The target was a DSBA-like thioredoxin domain-containing protein from Bacteria candidate phyla, possibly one domain of it: MEVDSVLDIAVNKVFTIYQKARARDFIDLYFIIKKYKFNLEDLIKKAKIKFDWHIDSIQLGSQFFKAQGVKDFPRMIVKEGRKGWQKFFLDEAKALEKKILN

The starting design was an 86-residue helical minibinder: SPRERALREIVEAAWTFFGRVMEKAEEWKRRGLTVEQARRKIAGMIRGFERAMSAKMRREGADAAKVQRLFRMVRRSAGELLRRYQ

This is the structural model for those sequences.
């Protein structure tokens, strides 16, 4: 029940990032995924269904690729997550790259 | 391999390019440009991108079929963006 609410929050974050990526959204989604052991691919599938929108590899990849260059993230205590969450989304962009080139 | 690197660089360039298209579309929407005006501007941007990447493809030996598939994907993504423009 409570996990289902967090799952929905994570799905919404994926959609938000797809539309316009901000550092806070990357950080929030990363911590939710790590804490609850969610799978990003599954979250993306759920977002496609929930929002009835076409989520494509070009737009999604463009947003994930931005993680390495986002400048307006909060200055809170995210030093540990900064290296972790930036690498996480860059790795996901690289995974999309392989699918595009397949 | 150098050819695979070239192809990866072209994909990453497509992501950087599409990010800029999205930013411009938001700017144009705020200024009150119609979807038809945005479509024309995006079409011009895509032609420039495709010319530059085609030159890079030929210089560096990237797989032409995969580059053309990427161009079709970019054009499709731009179409989706324009459908949501309003």
């Amino acid at each position: 029940m409570e996990v289902d609410s967090v799952l929905d929050i994570a799905v919404n974050k994926v959609f938000t990032i797809y539309q316009k990526a901000r550092a806070r959204d990357f950080i929030d989604l990363y911590f939710i995924i790590k804490k609850y052991k969610f799978n990003l691919e599954d979250l993306i599938k759920k977002a496609k269904i929930k929002f009835d929108w076409h989520i494509d590899s070009i737009q999604l990849g463009s947003q994930f690729f931005k993680a390495q260059g986002v400048k307006d993230f909060p200055r809170m205590i995210v030093k540990e997550g900064r290296k972790g969450w930036q690498k996480f989304f860059l790795d996901e962009a690289k995974a999309l790259e392989k699918k595009i080139l397949n | 391999s150098p050819r695979e690197r070239a192809l990866r660089e072209i994909v990453e360039a497509a992501w950087t390019f599409f990010g800029r298209v999205m930013e411009k579309a938001e700017e144009w929407k705020r200024r009150g440009l119609t979807v038809e005006q945005a479509r024309r501007k995006i079409a011009g941007m895509i032609r420039g991108f495709e010319r530059a990447m085609s030159a890079k493809m030929r210089r560096e030996g990237a797989d032409a079929a995969k580059v053309q598939r990427l161009f079709r994907m970019v054009r499709r993504s731009a179409g989706e963006l324009l459908r949501r423009y309003q």

The site comprised two helical stretches of the target, S57 to K66 and A93 to L101, plus the loop residues D52, W53, H54, D56 and N102. Target I58, F65, I100 and L101 offered hydrophobic surface, bordered by polar groups such as D56, Q59, S62 and E97. The binder met it with helices 1 and 3. All structures and changes in binding described here came from computational predictions, and none was measured.

## Step 1: F18→S, E80→T

Together, F18→S and E80→T were expected to reduce affinity sharply, and the parent sequence, meaning the best design so far, was kept. The variant could not be placed reliably on the target. In helix 1, F18 had rested against target I58 and Q59, while E80 in helix 3 had no consistent partner. Losing the aromatic ring was therefore the likelier cause.

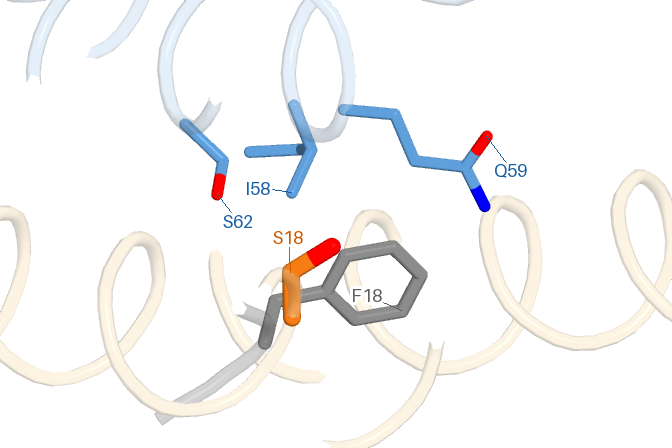
F18→S near target I58, Q59 and S62, with the old side chain gray, the new one orange and target residues blue. Only one of the repeated predictions is pictured each time, with dashes for its possible hydrogen bonds; the discussion ignores those that don't recur across predictions.

## Step 2: R8→K, K66→E

Predicted affinity fell with R8→K and K66→E, so neither was retained. Lysine at position 8 touched target E97 just as arginine had. In helix 3, binder K66 had hydrogen-bonded to the backbone of target L101, whereas glutamate only grazed that residue. A carboxylate cannot donate to a backbone carbonyl, which may explain the decline.

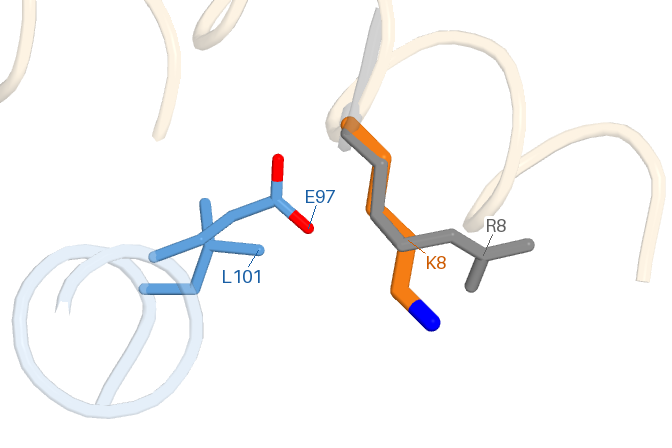
R8→K beside target E97 and L101.

## Step 3: V11→K, W15→V, F18→T, G19→Q

The helix 1 mutations V11→K, W15→V, F18→T and G19→Q were expected to reduce affinity greatly and were discarded. W15 had spanned target I58, G61, S62, F65, A93, L96, E97 and I100; valine kept only F65 and a backbone hydrogen bond to S62. K11 brought charge beside target I100 and L101, T18 stayed against I58 and Q59, and Q19 lost glycine's hydrogen bond to S62. New polar contacts elsewhere apparently could not replace the hydrophobic bulk.

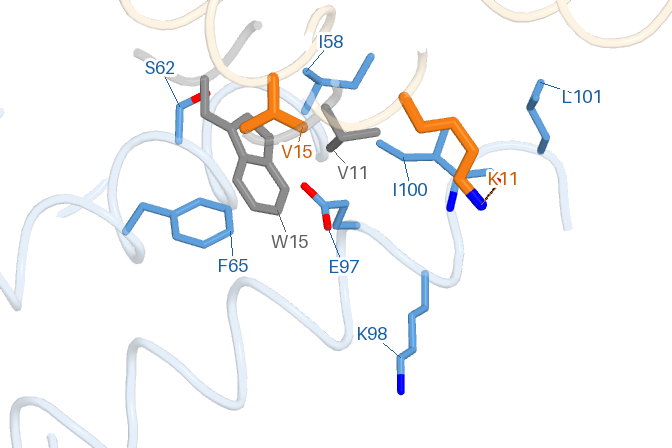
W15→V and V11→K among target I58, S62, F65, E97, I100 and L101.

## Step 4: F18→L, L70→I, S77→M, R84→S

A large expected loss of affinity followed F18→L, L70→I, S77→M and R84→S, leaving the parent sequence in place. No dependable binding arrangement emerged. S77 had sat against target D56 and I58, where methionine may have been too long. The contacts of F18 with target I58 and Q59, and of R84 with W53 and Q59, were also at stake; L70 had been marginal.

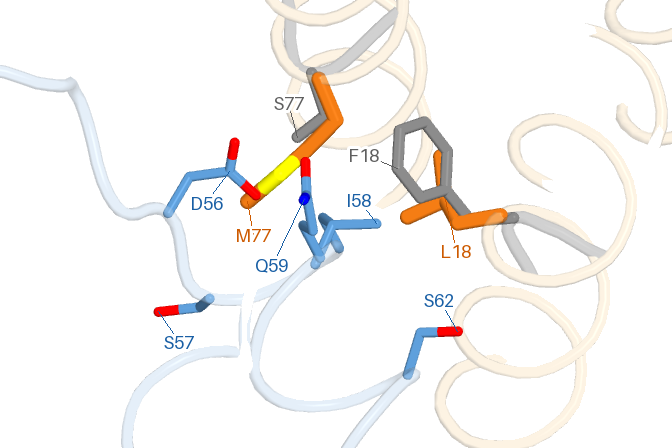
S77→M and F18→L laid onto the earlier design's pose, near target D56, I58 and Q59.

## Step 5: L7→F, R84→Y

L7→F with R84→Y was expected to reduce affinity and was dropped. F7 still touched target L101, and Y84 still touched W53 but lacked arginine's hydrogen bond to Q59. Binder R8 gained a salt bridge to target E97, yet V11 lost L101 and W15 lost I58 and I100. The new rings may have eased the binder away from the hydrophobic centre.

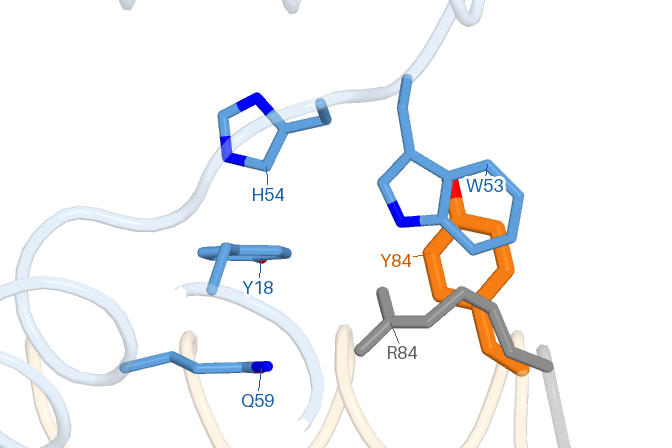
R84→Y near target W53, H54 and Q59.

## Step 6: E23→D, R69→E, S77→L, E80→L

With E23→D, R69→E, S77→L and E80→L, predicted affinity dropped steeply, and the set was abandoned. The model found no convincing placement. R69 had hydrogen-bonded to the backbone of target L101 and N102, a donor role glutamate cannot fill, and leucine may have crowded position 77. Binder E23 and E80 had made little contact.

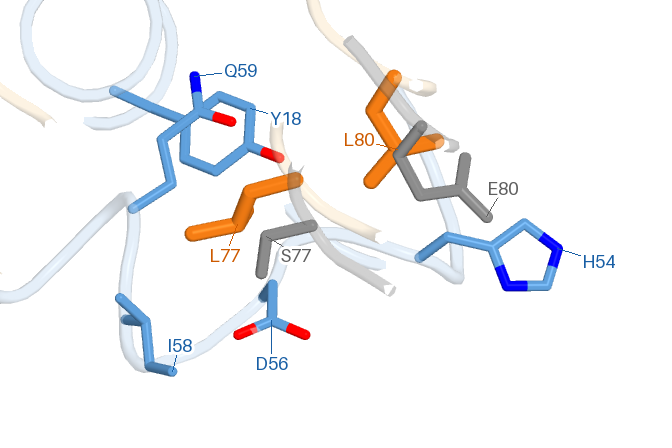
S77→L and E80→L near target H54, D56, I58 and Q59.

## Step 7: V11→W, W15→V, E23→D, E80→T

The combination V11→W, W15→V, E23→D and E80→T was expected to reduce affinity, so the parent sequence stood. W11 reached target I58, A93, L96, E97 and I100, occupying part of the surface vacated at position 15, but gave up L101. D23 formed a salt bridge with target K66, and T80 found no partner. Binder K66 lost its hydrogen bond to target L101. Relocating the ring seemed to compensate only partly.

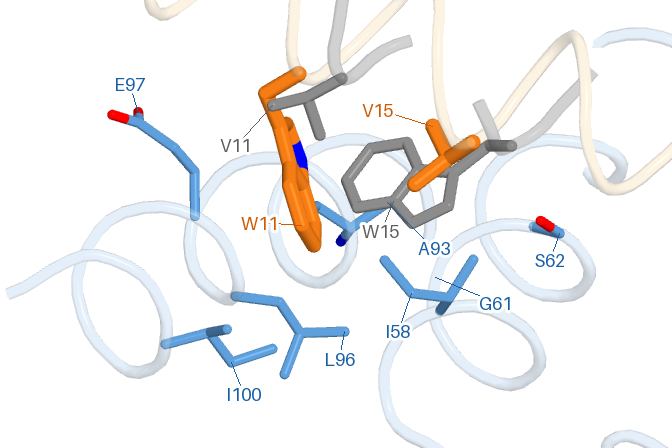
W15→V and V11→W against target I58, G61, S62, A93, L96, E97 and I100.

## Step 8: R8→V, W15→F, S77→A

R8→V, W15→F and S77→A were together expected to enhance affinity, and the variant became the parent sequence. F15 preserved tryptophan's contacts except target L96. A77 gave up the hydrogen bond to target D56 but stayed against I58, and V8 still touched E97. Binder E23 gained a salt bridge to target K66, while G19 lost its bond to S62. A compact ring and a small nonpolar residue beside I58 may have fitted more snugly, though no mutation was tested alone.

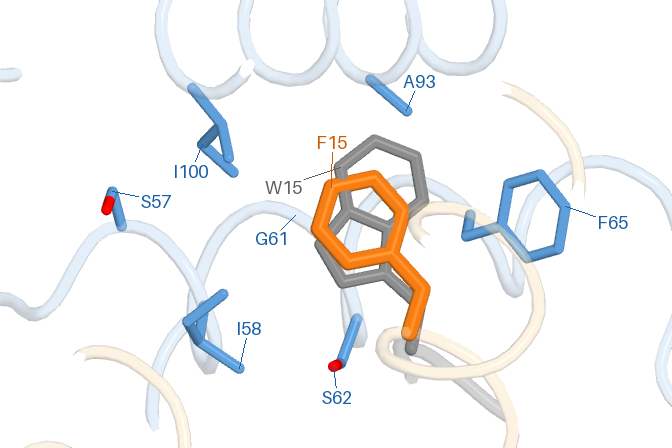
W15→F surrounded by target I58, G61, S62, F65, A93 and I100.

## Step 9: E12→D, V74→A, E80→K, R84→L

Affinity was expected to fall markedly with E12→D, V74→A, E80→K and R84→L, and none was kept. D12 retained glutamate's contacts, including a salt bridge to target K94, and K80 turned an unfavourable approach to target D56 into a salt bridge. However, A74 hardly reached target I58, and L84 touched H54 in place of hydrogen-bonding to Q59. Those losses plausibly outweighed the better charge pairing.

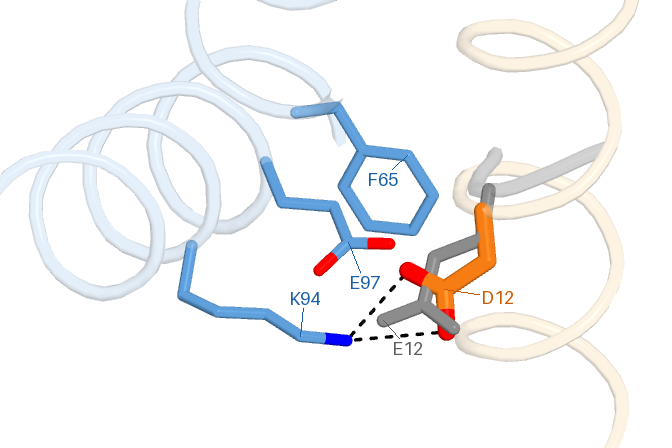
E12→D beside target F65, K94 and E97.

## Step 10: P2→R, L7→A

Predicted affinity rose with P2→R and L7→A, and both were carried forward. Position 2 had no stable target contact before or after. Alanine still touched target L101, and binder V11 gained contact with I100, although E80 lost H54. A shorter residue at position 7 may have let helix 1 settle closer, consistent with the contacts lost when phenylalanine was there.

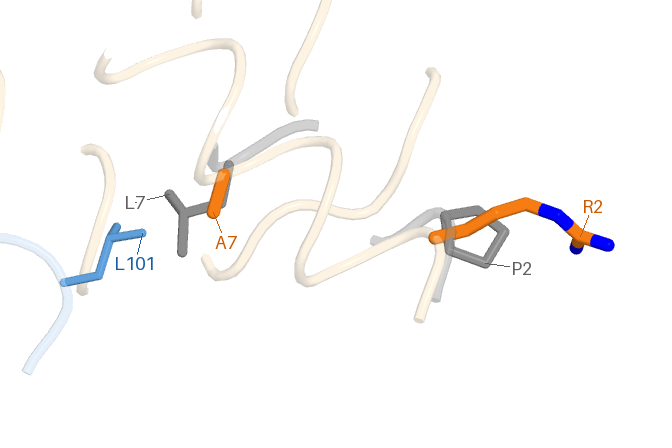
L7→A and P2→R, shown with target L101.

## Step 11: V8→R, F15→W, F18→R, E26→A

V8→R, F15→W, F18→R and E26→A were expected to reduce affinity substantially and were set aside. R8 added contact with target L101, and W15 added L96 and a hydrogen bond to the S57 backbone. R18 kept the same neighbours but put charge beside hydrophobic target I58, while A26 lost a salt bridge to target K20. Binder M22 and V74 also lost target Q59 and I58, respectively. Since R8 and W15 had been tolerated at the start, F18→R was the leading suspect.

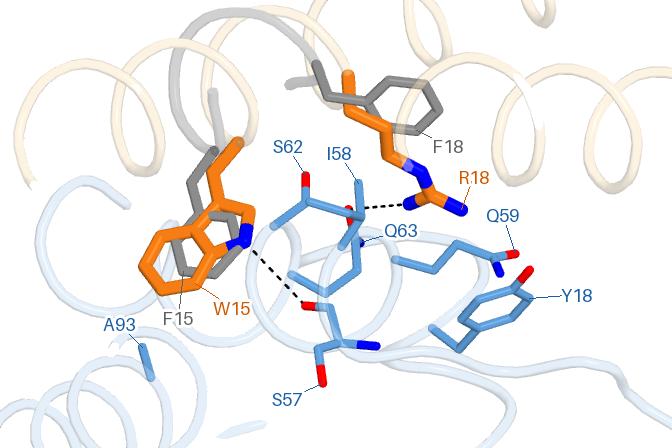
F15→W and F18→R near target S57, I58, Q59, S62, Q63 and A93.

## Step 12: T16→I, G48→S

T16→I and G48→S left expected affinity essentially unchanged and were not adopted. Isoleucine leaned on target F65, which threonine had only brushed, and position 48 in helix 2 stayed clear of the target. The added hydrophobic contact brought no evident benefit.

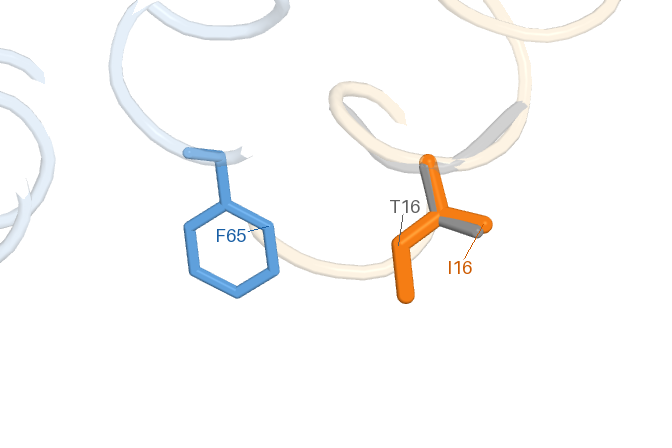
T16→I next to target F65.

## Step 13: A7→M, F15→N, M22→H

The model predicted much weaker binding for A7→M, F15→N and M22→H, and the parent sequence remained. The variant's position on the target was uncertain. Small, polar asparagine was probably a poor substitute for the ring amid target I58, F65 and I100. Added bulk beside target L101 and the loss of methionine against Q59 and Q63 could also have contributed.

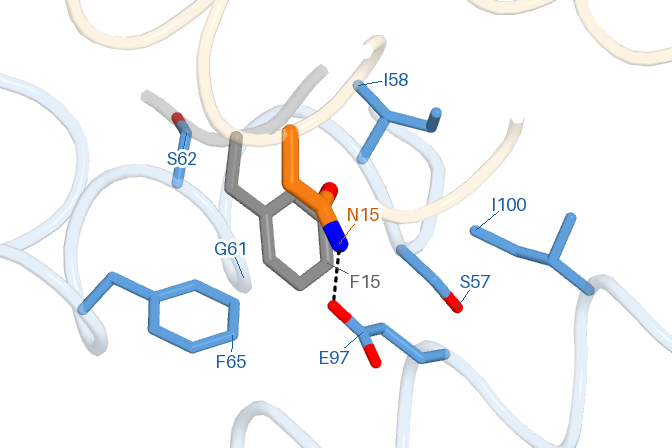
F15→N among target I58, G61, S62, F65, E97 and I100.

## Step 14: R5→E, V8→R, W28→Y, I46→L

The set R5→E, V8→R, W28→Y and I46→L was expected to enhance affinity and gave the new parent sequence. Only position 8 touched the target, with arginine reaching L101 as well as the acidic E97. Binder G19 regained its backbone hydrogen bond to target S62, while E23 lost its salt bridge to target K66. Arginine's reach may have helped, but indirect effects of the other mutations could not be excluded.

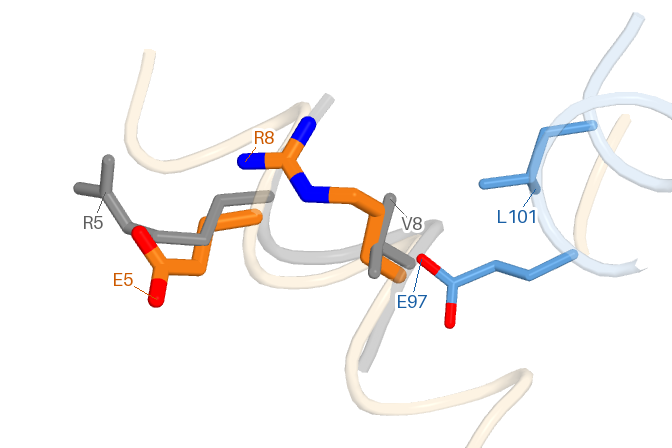
V8→R and R5→E, shown with target E97 and L101.

## Step 15: R8→L, M22→D, R84→Y

Lower affinity was expected from R8→L, M22→D and R84→Y, which were not taken forward. L8 kept target E97 and L101 and added K98, and Y84 stayed against W53. D22 exchanged methionine's contacts with target Q59 and Q63 for a salt bridge to target K66. An exposed ion pair may have been worth less than that packing, although the blame could not be assigned.

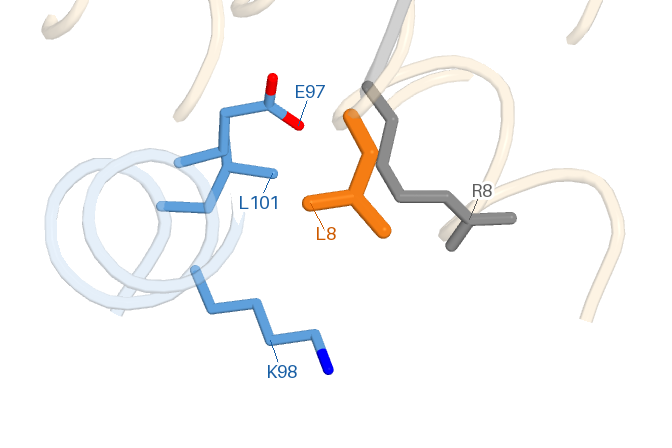
R8→L beside target E97, K98 and L101.

## Step 16: E26→P, L81→Q

E26→P and L81→Q made no appreciable difference to predicted affinity, so the parent sequence was retained. Position 26 had no lasting target contact with either residue. Q81 hydrogen-bonded to target Q59, which leucine had scarcely reached, but such a bond may merely replace one to water.

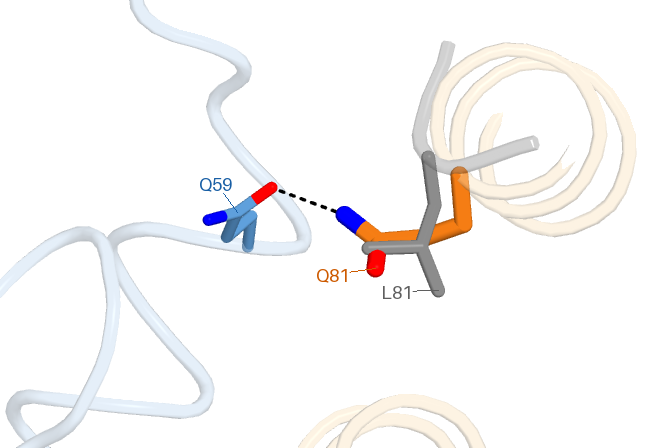
L81→Q beside target Q59.

## The resulting design

The best design came from step 14: SRREEAAREIVEAAFTFFGRVMEKAEEYKRRGLTVEQARRKIAGMLRGFERAMSAKMRREGADAAKVQRLFRMVRRAAGELLRRYQ

It differed from the start by P2→R, R5→E, L7→A, W15→F, W28→Y, I46→L and S77→A, with position 8 restored to arginine. Its interface was modelled with confidence, and its expected affinity was far higher than that of the starting design.

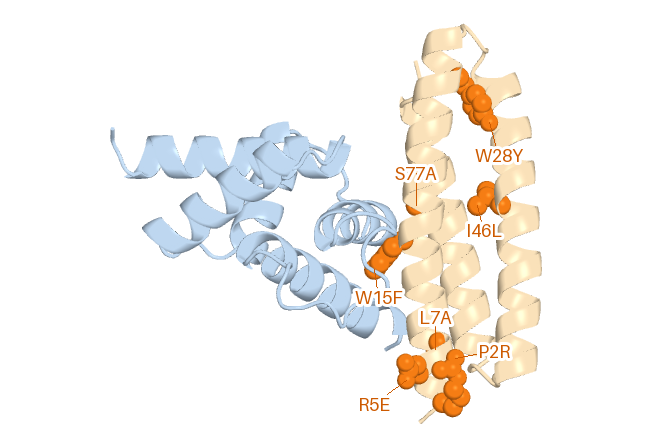
The whole final complex, with the target pale blue, the binder pale orange and side chains that differ from the start as orange spheres.

## What the predictions favored

Mutations always came in groups, so these preferences were inferences. The predictions favored an aromatic residue at binder position 15, phenylalanine in the best design, lying against target G61, S62, F65, A93 and I100. They also favored F18 over target I58 and Q59, since every variant replacing it fared much worse. Binder V11, M22, M73 and V74 supplied the surrounding nonpolar contacts. Small residues suited position 7, beside target L101, and position 77, beside I58.

At the edges, the predictions favored long, basic side chains. Binder K66 and R69 hydrogen-bonded to the backbone at the target's C-terminus, R8 lay along target E97, and R84 rested on W53. Salt bridges from binder E12 to target K94 and from R76 to D56 completed the rim.

The changes to avoid were small or polar residues at positions 15 and 18, added bulk at 7 and 77, acids at 66 and 69, and replacement of M22 or R84. Extra peripheral hydrogen bonds and salt bridges did not, in these predictions, make up for lost hydrophobic contact.